The target is 1-pyrroline-5-carboxylate dehydrogenase from a Betaproteobacteria bacterium, possibly just one domain of it: MLTGLLANPLYVRVRKNQFRVRSLESAKEATFDAQPPFTTARLLIGQFLAAESALKRAVKEMSKGGIFAVSPQVLIQPLEMLEGGLSEVEERALREVAMGAGASKVVVWVGRELTDAEVRDKLSGK

The starting binder is a nanobody, numbered sequentially along its chain: QVQLQESGGGLVQPGGSLRLSCAASGSIKDIFYMGWYRQPPGKQREWVATIFYNGEPDYADSVKGRFAISRDNAKNTVYLQMNDLKPEDTAVYYCNAVRNGKESWGQGTQVTVSS

Modelled complex:
């Protein structure tokens, strides 16, 4: 167990009605389309329960094969619907969805897509 | 968990109005998400409207402009004002809340729009 300060780090990228989830431990990466959809005309995460359900399934799938079931540490990054920046409601919706999906720690990131090392740095508080 | 109780449903003619209430058993001030879903006869439950902790609303396209969601933190109650009701609005309406990632649901109130 040499992952240092992070337990089950996941990089979650959010597009309309979709989560792309990468496990930093396994380097496995997959895309999960939401059913039902969660994006509304106004908000990327508009239908909260639909988004939570989809991410919960994604986290469960991406955590298979581990010897220890540990709560993930999630960096979540919206990639769409960012005109005018990320509002307080939008940021909190991302945090709450990741928490509802089982995350023990959540970092919301807006900006360019990140490397695994950068994701680890942000989850560790750097 | 928050206990939720809906009221205000009933029978109304097309073009009419109803106001639904969702009373919570405790403070809703810091509840991130409260909202309304509905289940039409023979169909799956569908989202209607959301009100966030800061009072900002969001609506399904089918009800935008006709329905208004609001919250009264002092009364621990969320309202759904439904105007210009149509037969397709007939459904059991459910109130919902999410606190700390855990959902709570009311038992539902029937709304029937029929001539």

All structures and binding effects here are computed estimates that only experiments could confirm.

The first candidate is D58T, in CDR2, where the aspartate hydrogen-bonds to target T40 and rests against T40 and L43. Once it is introduced, the predicted interaction weakens. No reliable pose emerges, but threonine may be too short to keep the hydrogen bond.

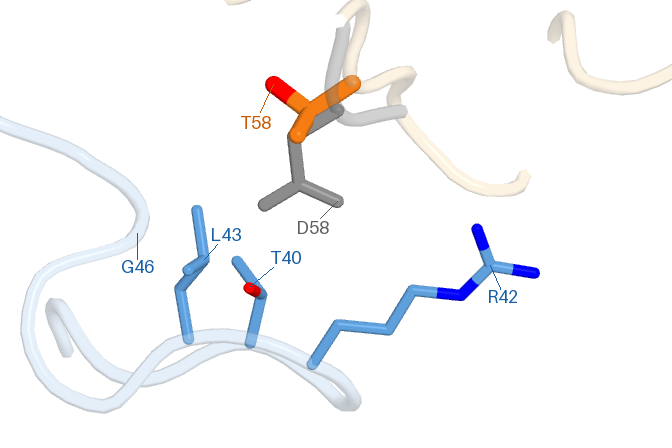
D58T near target T40, R42, L43 and G46, with the old side chain gray, the new one orange and target residues blue. Throughout, dashed lines are the polar contacts of just the one model drawn; the text follows the consensus of the predictions, so the two can differ.

D30Y replaces a CDR1 aspartate that only grazes target R92. Judged against the working design, still the starting sequence, its modelled hold is looser. Its placement is uncertain, and so marginal a contact does not explain the loss.

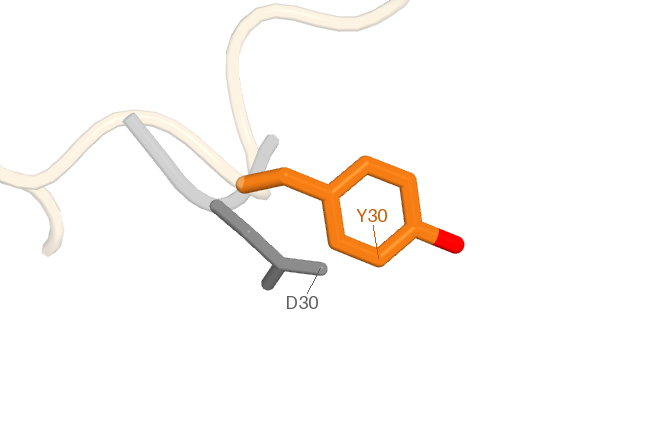
D30Y, with no target residue near enough to draw.

N100P puts proline into CDR3, where the asparagine just brushes target E96. Predicted binding heads sharply downward. There is no dependable pose to inspect, though proline, which restricts the backbone and removes its NH, could distort the loop.

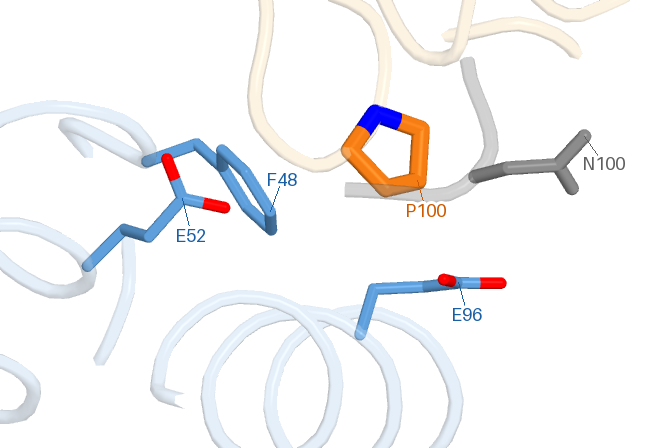
N100P with target F48, E52 and E96.

Next is Y33L, at a CDR1 tyrosine lying against target F48. Binding rises greatly in the model, and this becomes the working design. Leucine still meets F48, while binder Y53 gives up its hydrogen bond to target E88 and gains contact with V89. Perhaps the smaller side chain lets the neighbouring loops settle more snugly.

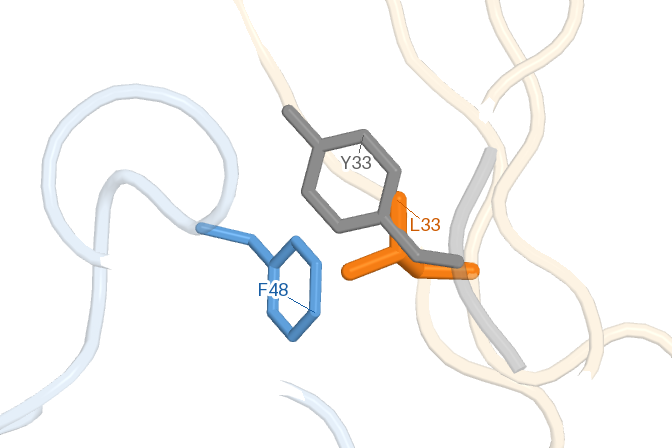
Y33L with target F48.

F32Y adds a hydroxyl to the CDR1 ring nestled among target F48, R92, A93 and E96. The mutant's predicted binding is much diminished. Tyrosine hydrogen-bonds to the A93 backbone but loses F48, suggesting that accommodating the hydroxyl costs a more valuable aromatic contact.

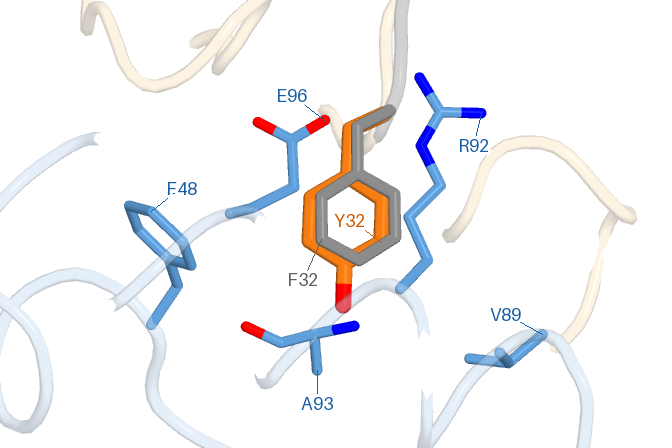
F32Y among target F48, V89, R92, A93 and E96.

F32Y+F52W combines that edit with a larger ring in CDR2, where binder F52 covers target L43 and V89. With these changes, computed affinity falls steeply. The complex cannot be modelled with confidence, and since F32Y is costly alone, the tryptophan's share is unknown.

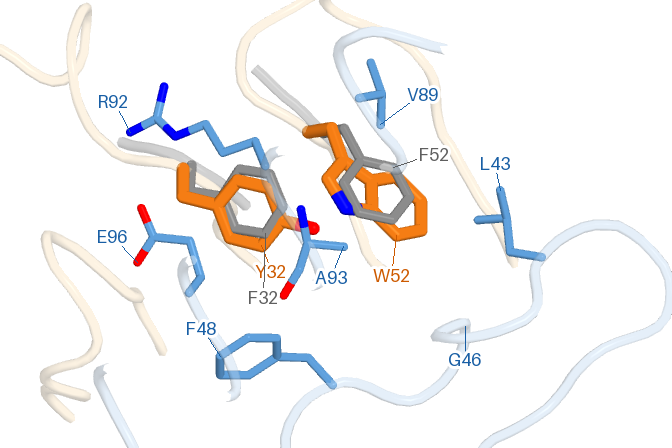
F32Y+F52W with target L43, G46, F48, V89, R92, A93 and E96.

F32H+D58S alters both the ring beside target F48 and the aspartate bonded to target T40. Once the pair is introduced, the predicted interaction weakens severely, with no trustworthy pose. Histidine is more polar than phenylalanine and serine shorter than aspartate, so either could be responsible.

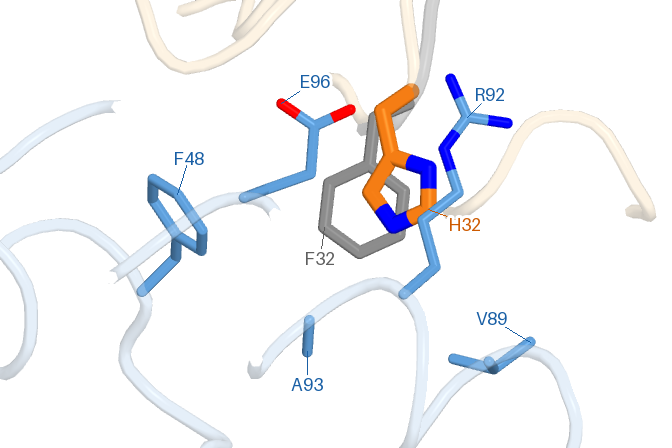
F32H, laid onto the earlier design's pose, with target F48, V89, R92, A93 and E96.

N54F enlarges a CDR2 residue that scarcely reaches target V89. Against the working design, its modelled grip is far looser. The ring lies against target E88 and V89, but binder Y53 loses V89, so the newcomer may be displacing its neighbour.

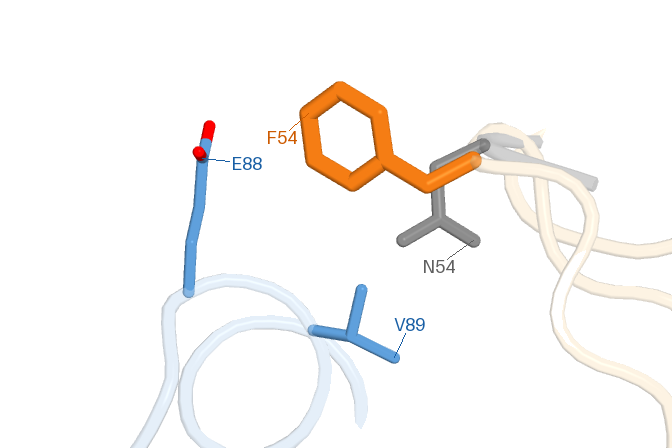
N54F with target E88 and V89.

D58M swaps the aspartate bonded to target T40 for a flexible hydrophobic chain. The predicted effect on binding is strongly downward. Methionine reaches target L43 and G46, and binder D30 gains a backbone hydrogen bond to target R92, but both position 58 and binder W47 lose T40. As with threonine, the likely problem is losing the aspartate's polar anchor.

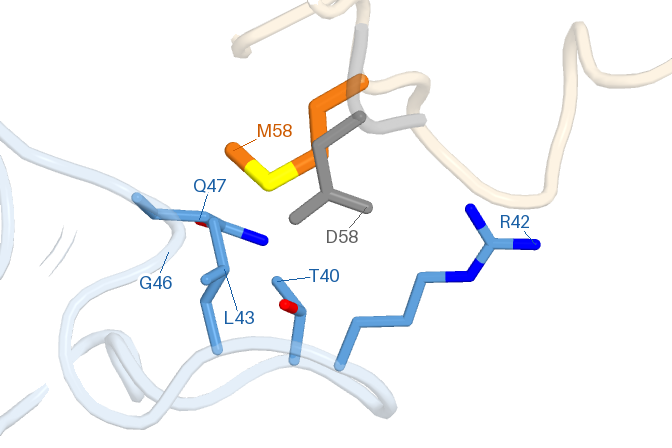
D58M with target T40, R42, L43, G46 and Q47.

L33K places a charge where the binder's leucine meets target F48. Binding drops heavily, according to the model. The pose is unresolved, but burying a lysine beside this hydrophobic ring would plausibly carry a desolvation cost.

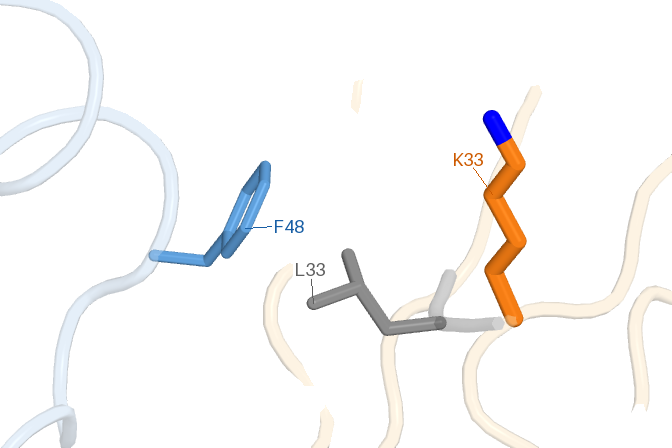
L33K with target F48.

Y53K replaces the CDR2 tyrosine spanning target V89 and R92. This mutant's computed binding is greatly reduced, and no convincing pose is found. Lysine lacks the ring's broad face and may also be repelled by R92.

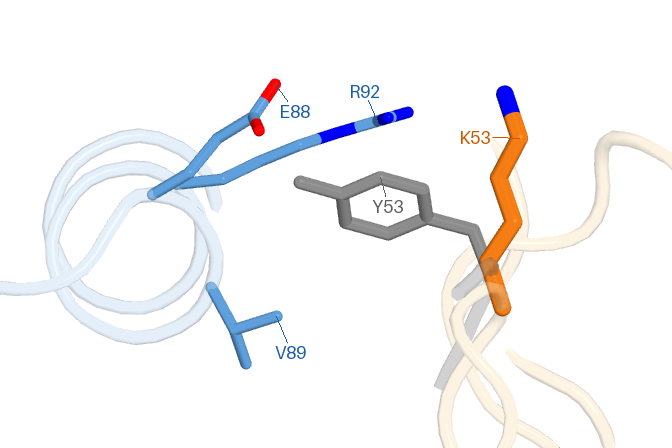
Y53K with target E88, V89 and R92.

N96I changes an asparagine at the base of CDR3 that hardly contacts target L49. With this edit, predicted affinity rises, and it joins Y33L in the working design. Isoleucine sits against L49, and binder D30 gains a backbone hydrogen bond to target R92. The branched side chain probably helps complete a hydrophobic cradle around L49, which binder Y37 and W105 already line.

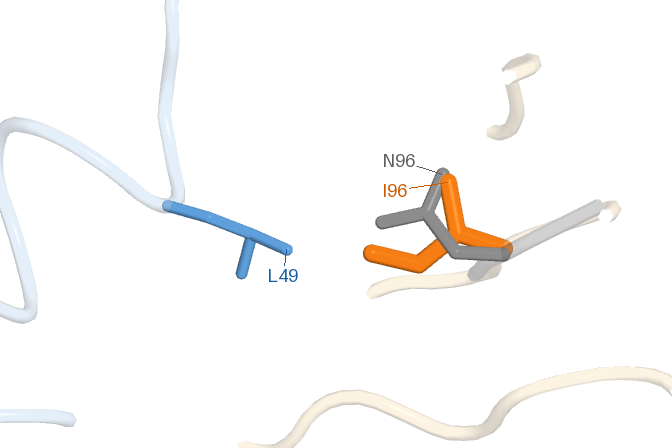
N96I with target L49.

E56L removes a CDR2 glutamate that forms a salt bridge with target R42 in the starting design but now only skims R42 and V89. Once it is introduced, the predicted interaction persists about unaltered, and the edit is not kept. Leucine lies along target R42 and L43, perhaps gaining in packing what it loses in charge attraction.

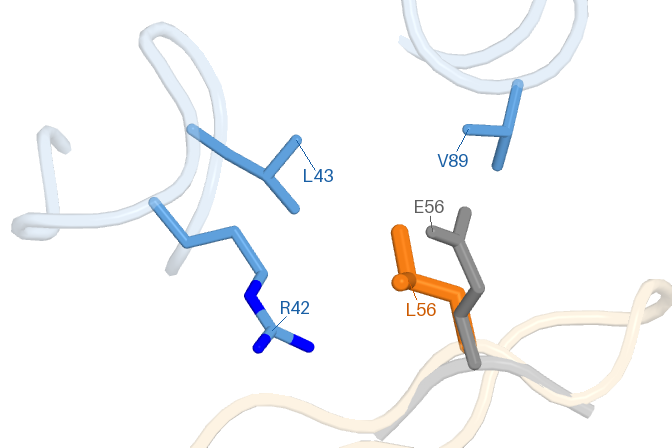
E56L with target R42, L43 and V89.

F52M exchanges the binder ring over target L43 and V89 for a flexible chain. Compared with the working design, its expected hold is looser. Methionine retains V89 but loses L43, which suggests that bridging the two takes the ring's width.

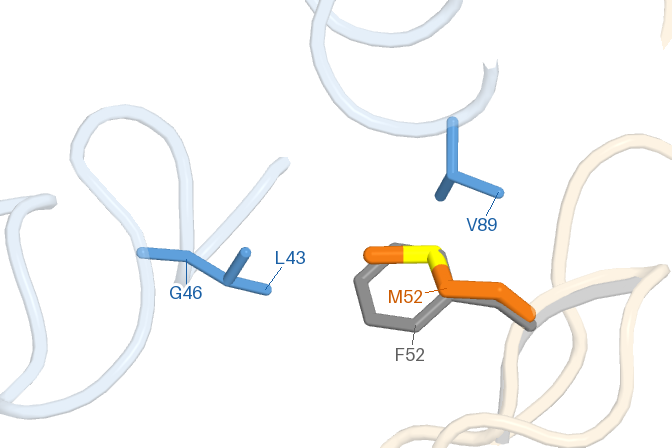
F52M with target L43, G46 and V89.

E56L+P57T revisits the glutamate near target R42 and also replaces the adjacent proline, which makes a backbone hydrogen bond to R42. Predicted binding moves upward, and both edits enter the working design. L56 again contacts target R42 and L43, while T57 keeps the backbone bond. Since E56L alone is neutral, P57T makes the difference, though it may need the leucine. Threonine adds no contact that explains this; it may relax the backbone.

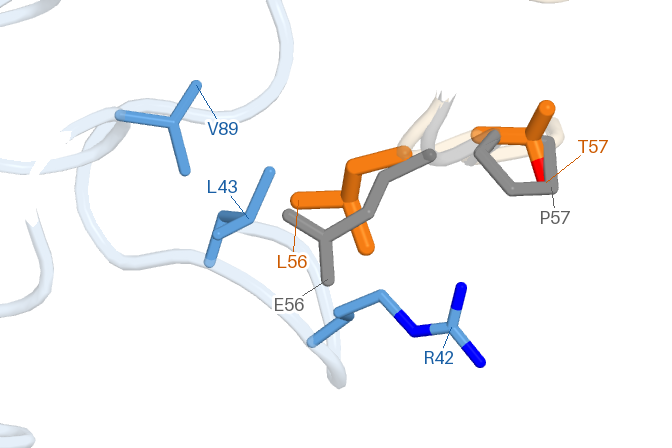
E56L+P57T with target R42, L43 and V89.

Y53Q+L56V changes the tyrosine on target V89 and R92 and the leucine on target R42 and L43. Binding drops in the model. Glutamine hydrogen-bonds to R92 without reproducing the ring's packing, and valine only just reaches R42. Lost nonpolar contact at either position could account for the result.

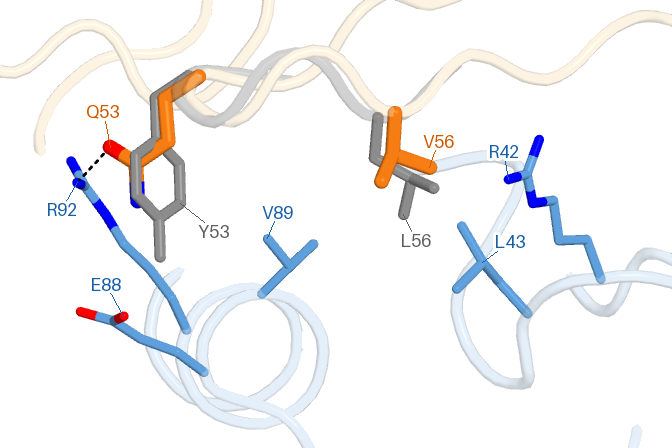
Y53Q+L56V with target R42, L43, E88, V89 and R92.

N54F+I96N replaces the asparagine now resting on target V89 and reverts the isoleucine on target L49. The double mutant's predicted binding is much diminished. F54 contacts target E88 and V89, binder Y53 trades V89 for a hydrogen bond to E88, and N96 nearly loses L49. Both edits probably contribute, given the earlier single changes at these positions.

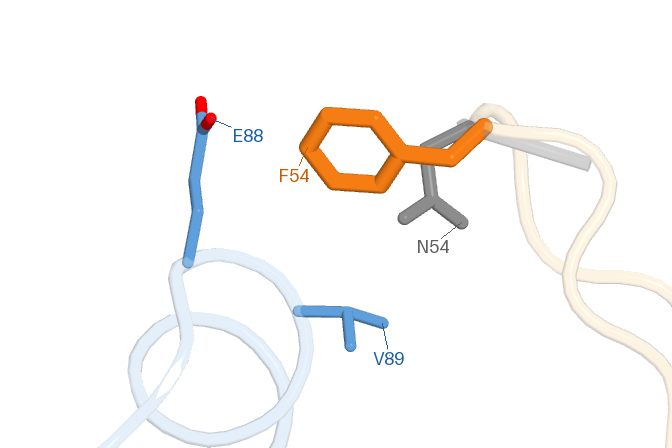
N54F with target E88 and V89.

The best design overall carries Y33L+E56L+P57T+N96I, has a confidently modelled interface, and is predicted to bind far better than the start: QVQLQESGGGLVQPGGSLRLSCAASGSIKDIFLMGWYRQPPGKQREWVATIFYNGLTDYADSVKGRFAISRDNAKNTVYLQMNDLKPEDTAVYYCIAVRNGKESWGQGTQVTVSS

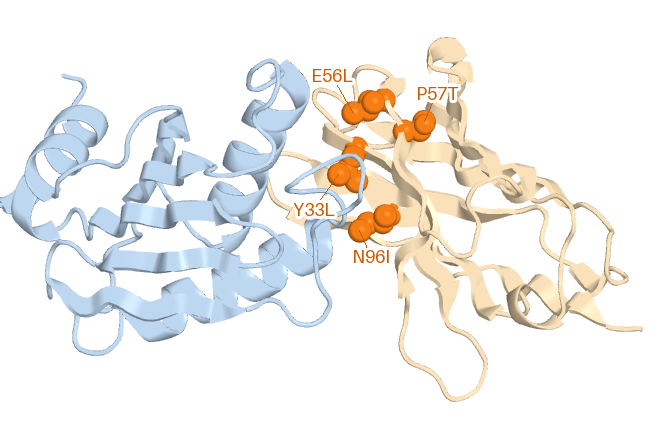
The final complex, with the target pale blue, the binder pale orange and side chains that differ from the start as orange spheres.

Against this target, the predictions favor well-fitted hydrophobic side chains on two patches. Around target F48 and L49, they favor phenylalanine at binder position 32, leucine at 33 and isoleucine at 96, supported by binder Y37, V98 and W105. Across target L43, V89 and R92, they favor the rings of binder F52 and Y53, with the modest asparagine left at 54.

Along the target loop bearing T40 and R42, the preference is for aspartate at binder 58, hydrogen-bonded to T40 beside binder W47, and for leucine at 56 paired with threonine at 57. Backbone hydrogen bonds complete the modelled interface, linking binder T57 to target R42, binder D30 to target R92, and binder N100 and G101 to target E96.

The predictions argue against more polar rings at binder 32, lysine at 33 or 53, bulky aromatics at 30 or 54, and proline at 100. An added hydrogen bond or hydrophobic contact is not expected to help when it costs the contact between binder F32 and target F48, binder Y53 and target V89, or binder D58 and target T40.